Student: The target is a C-type lectin domain-containing protein from Characoidei.

Target sequence: MVRVTEMSLLFVLFMASLASEVTEVDFSAVIEDTIQLDLSTFVKEQTDKKVTAAQPCLPACPFGWVKFDGRCFNYFSQAVDWATAEALCLNEGANLVSIHNRYEHQLVKAVIRAHDPIENPTWLGLNNCQKRDSWFWSDGTKYDYSKWNRGEPNHSNNECCVHVNWGDQKDWNDVLCNHAYPFVCVKRPA

Starting minibinder: MKEKVEEVLEVIQKIKEKDEENGGELTKEELKEFISELEEKIFEFEIVKKEEGLEENEDVKEFLDRAKFVLALLHVMLTAHFLQEAAENNQ

Tutor: All structures and binding effects here are predicted by computer, not measured in a laboratory.

Student: What does the binder mutation H75Q do?

Tutor: H75, in the binder's third helix, rests against target V66. The mutation is predicted to be strongly beneficial and becomes the running best. Glutamine keeps that contact and hydrogen-bonds to the backbone of target K67, probably anchoring the helix to that strand. Binder E39 also gains a salt bridge with K67.

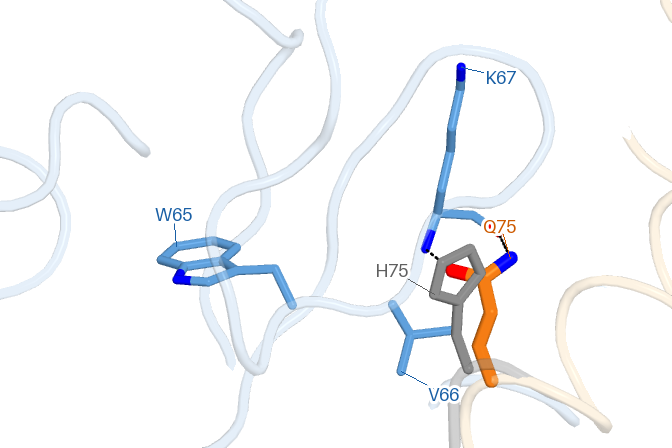
H75Q beside target W65, V66 and K67, with the old side chain gray, the new one orange and target residues blue. These views use one predicted model apiece and draw its polar contacts as dashes; some don't hold up in repeat predictions, and the text doesn't count them.

Student: What about F69M, in the same helix?

Tutor: F69 lies among target V25, V30, F68, Y103, Q106 and L107. Methionine is predicted to be neutral, so phenylalanine stays. It reaches all but V25, suggesting that a flexible hydrophobic chain can substitute for the ring.

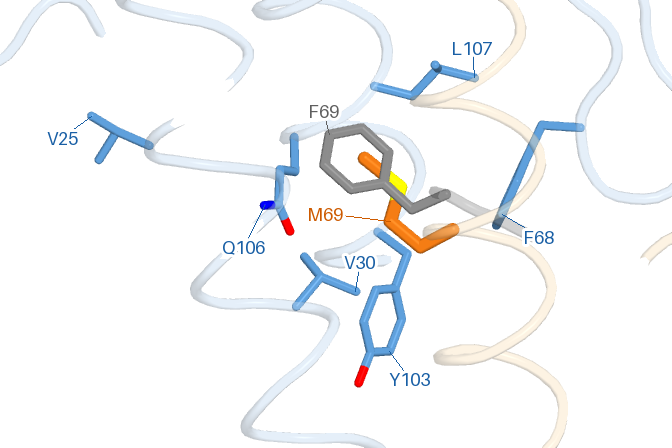
F69M among target V25, V30, F68, Y103, Q106 and L107.

Student: And R66M?

Tutor: Binder R66 touches target D33 and T34 and hydrogen-bonds to the D33 backbone, though it sits near the target's positive R102. The prediction is deleterious. Methionine keeps only T34, the binder shifts, and its K16 loses a salt bridge with target E32. Arginine's hydrogen bond may outweigh the nearby repulsion.

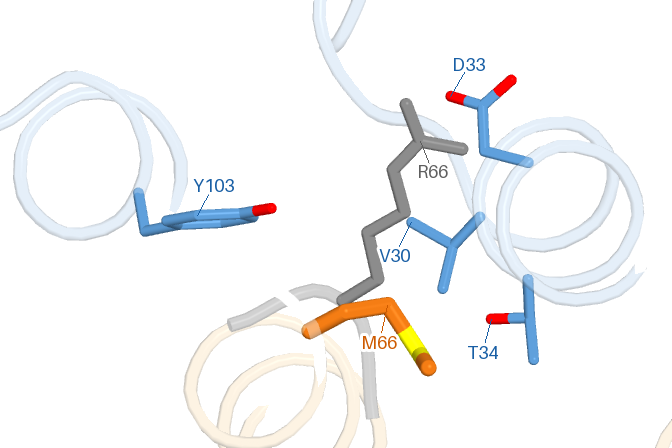
R66M with target V30, D33, T34 and Y103.

Student: How does E52L fare?

Tutor: E52, in the binder's second helix, leans on target Q46. This variant is predicted to be neutral and is not kept. Leucine makes the same contact, so the charge seems unimportant.

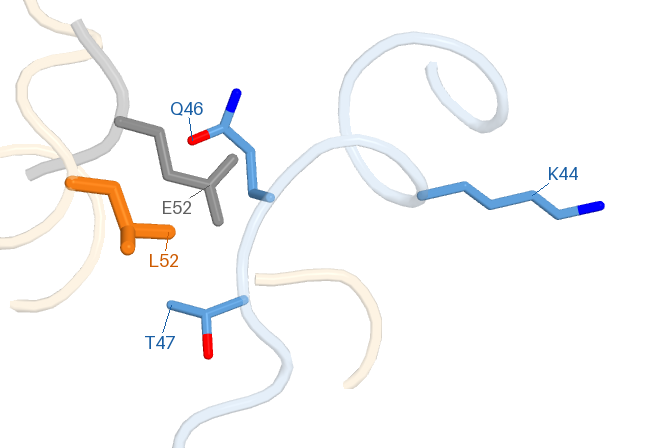
E52L near target K44, Q46 and T47.

Student: Suppose M1N, K4M and V70W come together.

Tutor: At the binder's N-terminus, M1 touches target V43 and makes a backbone hydrogen bond to Q46, while K4 meets target V51. Binder V70 sits against target F27 and I31. The combination is predicted to be strongly deleterious. Neither N1 nor M4 holds a steady contact, W70 meets target T34 instead, and the binder moves, loosening its first helix. Tryptophan may be too bulky, but its effect is not isolated.

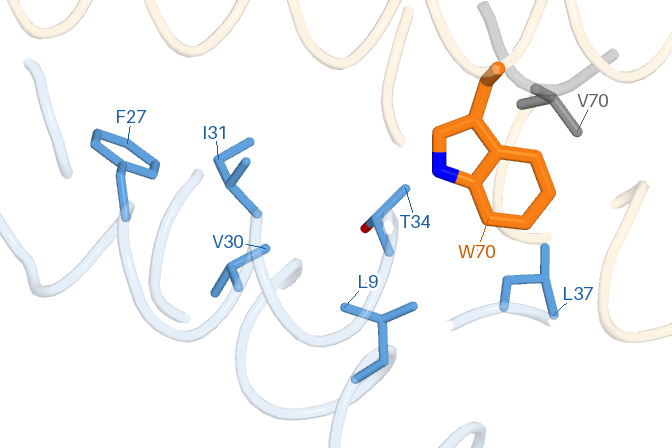
V70W with target L9, F27, V30, I31, T34 and L37.

Student: What happens with F43W, E62K and Q91F?

Tutor: Binder F43 covers target P56 and L58, E62 forms a salt bridge with target R102 and a hydrogen bond with Y103, and the terminal Q91 has no stable partner. Together they are predicted to be deleterious. W43 keeps its neighbours and F91 finds none, while K62 loses both interactions. Reversing the charge beside R102 is a plausible cause, though not separated from the others.

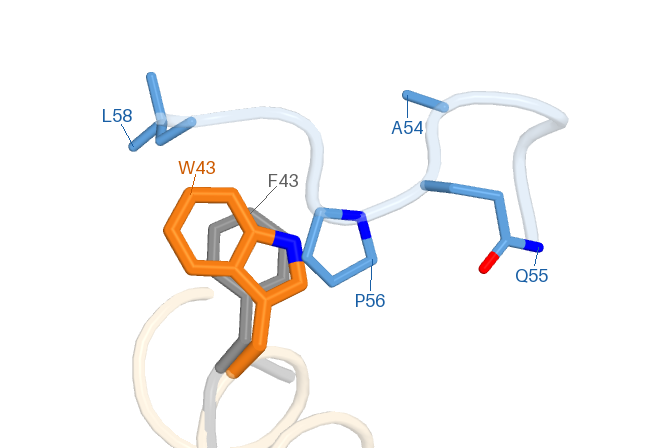
F43W beside target A54, Q55, P56 and L58.

Student: And D59E with V60I?

Tutor: Both residues, early in the binder's third helix, touch target F42. The pair is predicted to be beneficial and joins H75Q in the running best. Both still meet F42, and binder E39 gains contact with target L58. Slightly larger side chains may fit the ring more snugly, but neither can be credited alone.

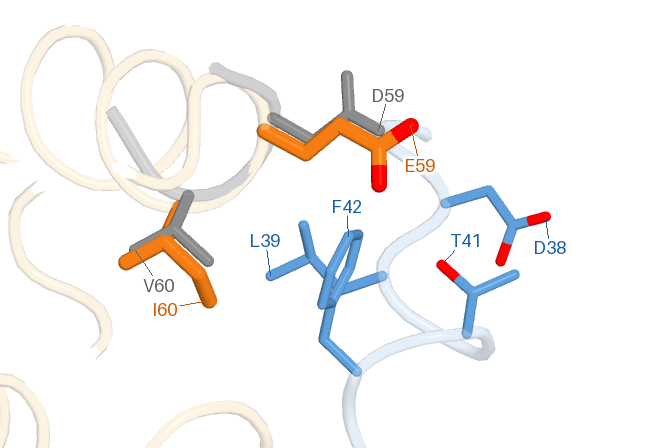
D59E and V60I near target D38, L39, T41 and F42.

Student: What about V5M with Q75H?

Tutor: V5, in the binder's first helix, contacts target L39, and Q75 holds target V66 and K67. A strongly deleterious effect is predicted. M5 still touches L39, but histidine loses the backbone hydrogen bond, binder E39 loses its salt bridge, and the binder shifts. This mirrors H75Q, although V5M may contribute.

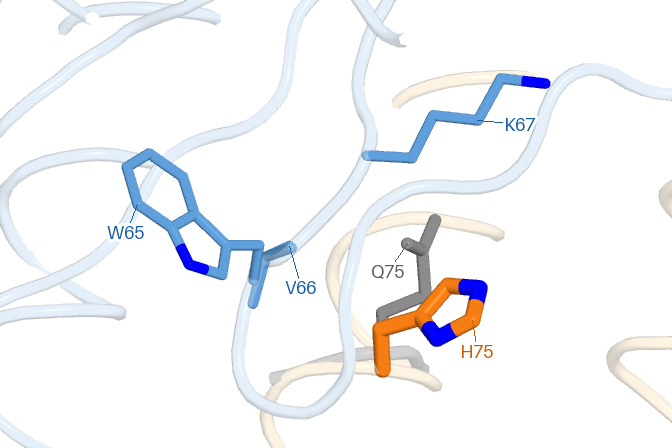
Q75H beside target W65, V66 and K67.

Student: How about V5E, G24M and F69I?

Tutor: Binder V5 meets target L39, the loop residue G24 has no steady partner, and F69 occupies the patch around target Y103. This variant is predicted to be strongly deleterious. E5 hydrogen-bonds to the L39 backbone but brings negative charge near target D38. M24 touches target E24, and I69 misses target V25 and Q106. Repulsion, a less flexible loop or poorer filling of the patch could each be responsible.

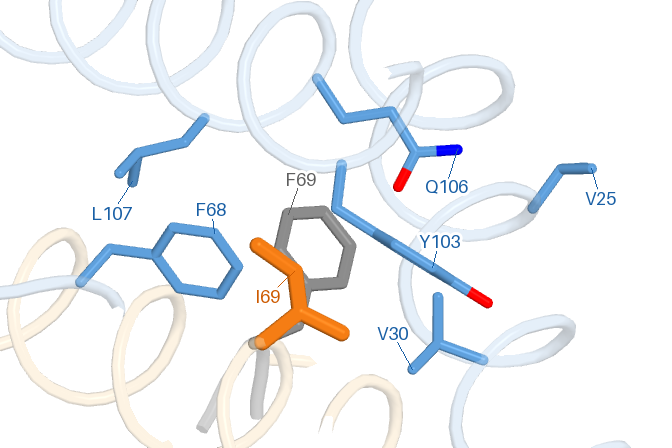
F69I among target V25, V30, F68, Y103, Q106 and L107.

Student: What does Q75W do by itself?

Tutor: It replaces the glutamine bonded to the target's K67 backbone, and is predicted to be strongly deleterious. Tryptophan touches only target V66, and binder E39 loses target L58 and K67. Extra bulk apparently cannot make up for the hydrogen bond.

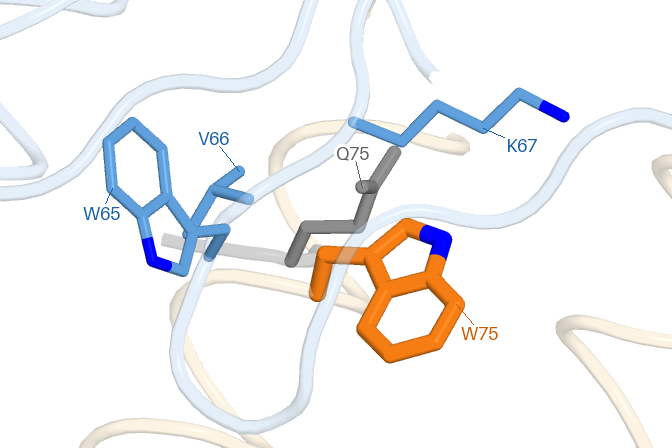
Q75W beside target W65, V66 and K67.

Student: And L83Y?

Tutor: L83, late in the binder's third helix, rests on target H115. Tyrosine is predicted to be deleterious. It finds no lasting contact, the binder shifts, and its V76 leaves target A110. The larger, more polar ring may fit poorly here.

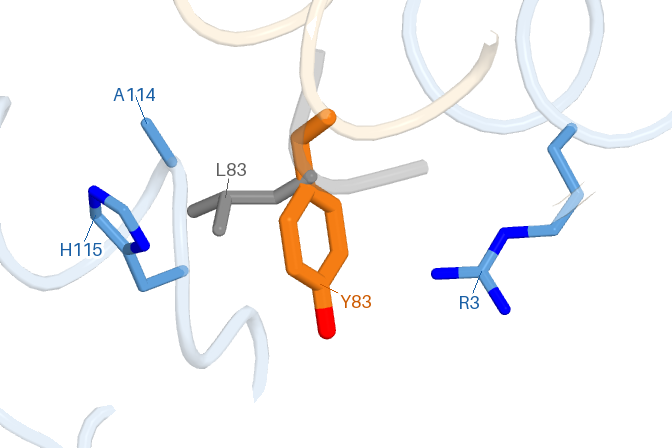
L83Y near target R3, A114 and H115.

Student: What about F45V?

Tutor: F45, in the binder's second helix, has no steady contact with the target. The prediction is neutral, and the running best stands. Valine makes none either, which probably explains the indifference.

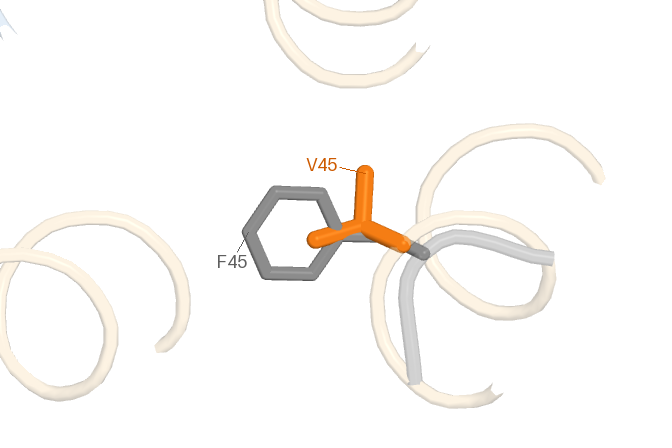
F45V, with no target residue close enough to draw.

Student: How does Q75N compare?

Tutor: Binder Q75 lies against target V66 and hydrogen-bonds to the K67 backbone. Asparagine is predicted to be strongly deleterious. It only grazes V66, the bond disappears, and the binder repositions. The amide is the same but on a chain one carbon shorter, so reach seems to matter as well as chemistry.

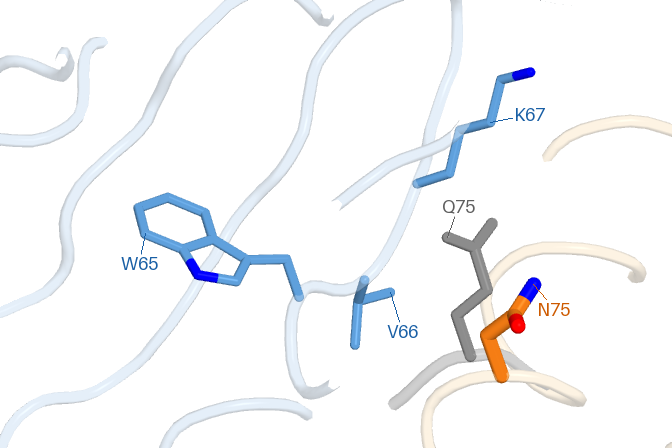
Q75N beside target W65, V66 and K67.

Student: And D65M?

Tutor: D65, in the binder's third helix, touches target Y103 and sits near the negative target D69. This mutation is predicted to be beneficial and enters the running best. Methionine lies against target F68, D69 and Y103, and binder R66 also gains Y103. It likely both relieves repulsion and covers aromatic surface.

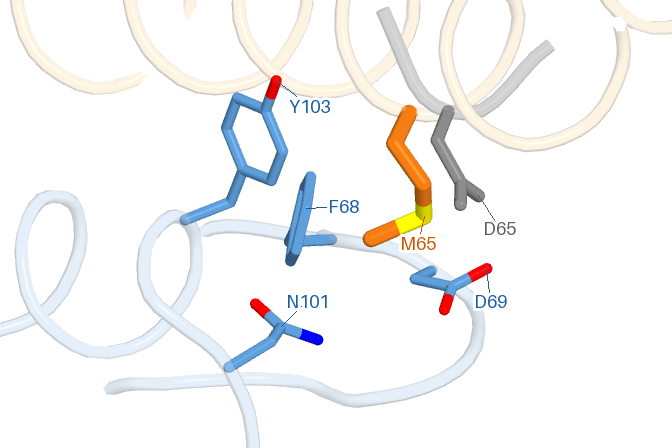
D65M with target F68, D69, N101 and Y103.

Student: What does E40M do?

Tutor: E40, in the binder's second helix, just brushes target Q55. The change is predicted to be neutral and is set aside. Methionine only skims target A53, probably too lightly to matter.

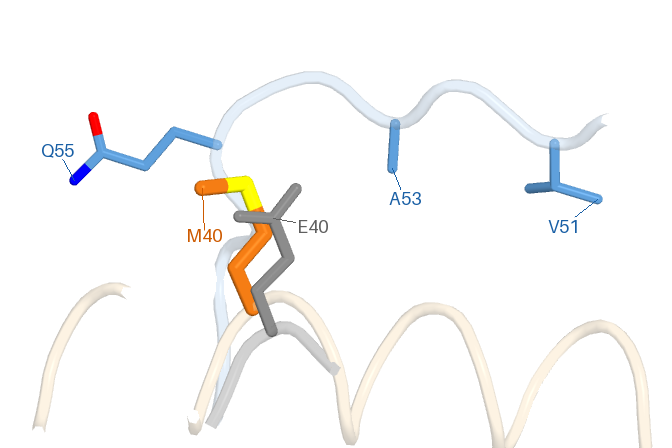
E40M near target V51, A53 and Q55.

Student: And E40D?

Tutor: Shortening that glutamate beside target Q55 is also predicted to be neutral, so E40 remains. Aspartate has no steady contact, while binder F43 picks up Q55. Position 40 appears tolerant.

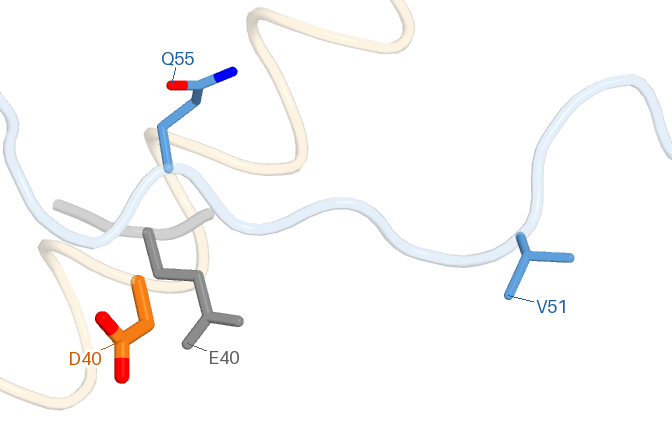
E40D near target V51 and Q55.

Student: What about E40M together with T79V and F82N?

Tutor: Binder E40 brushes target Q55, T79 lightly touches target G64, V66 and H115, and F82 rests on target F63. The combination is predicted to be beneficial and becomes the running best. M40 now settles against Q55, V79 keeps the same faint contacts, and N82 only grazes F63. These contacts do not readily explain the gain. E40M alone is predicted to be neutral, which points toward the other mutations or their combination.

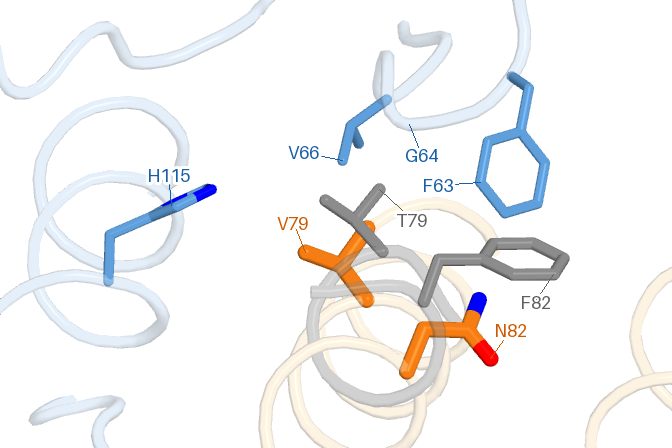
T79V and F82N near target F63, G64, V66 and H115.

Student: Which design is best overall?

Tutor: That last variant, carrying E40M, D59E, V60I, D65M, H75Q, T79V and F82N. It is predicted to be far better than the start, with a confidently modelled interface.

Final sequence: MKEKVEEVLEVIQKIKEKDEENGGELTKEELKEFISELEMKIFEFEIVKKEEGLEENEEIKEFLMRAKFVLALLQVMLVAHNLQEAAENNQ

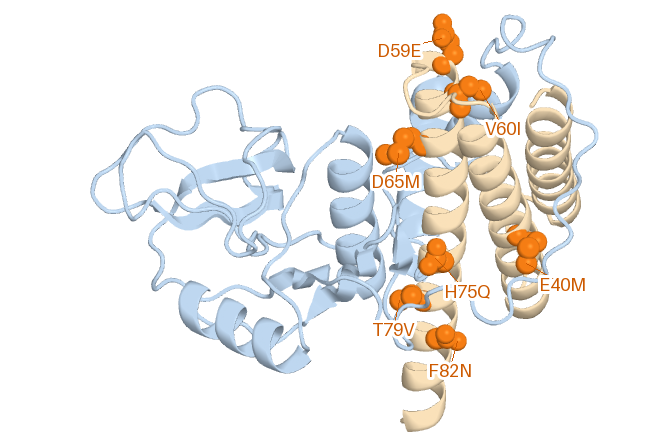
The final complex, with the target pale blue, the binder pale orange and side chains that differ from the start as orange spheres.

Student: So what does this target want from a binder?

Tutor: The predictions favor a third helix combining precise polar contacts with hydrophobic packing. The clearest preference is glutamine at binder position 75, reaching the target's K67 backbone. They also favor arginine at 66 for the target's D33 backbone, methionine at 65 and phenylalanine or methionine at 69 against target F68 and Y103, and leucine at 83 against target H115.

With less certainty, since these mutations come in groups, they favor binder E62 facing target R102, E59 and I60 against target F42, and V79 with N82. In the final model, binder I15, V70, L73, L74 and M77 surround target F27, while binder K16 and E39 pair with target E32 and K67. Binder positions 40, 45 and 52 tolerate the substitutions tried.

The predictions argue against histidine, tryptophan or asparagine at binder position 75, methionine at 66 and tyrosine at 83. More tentatively, they discourage a bulky ring at 70 and like charges beside target D38 or D69, or facing R102 from position 62.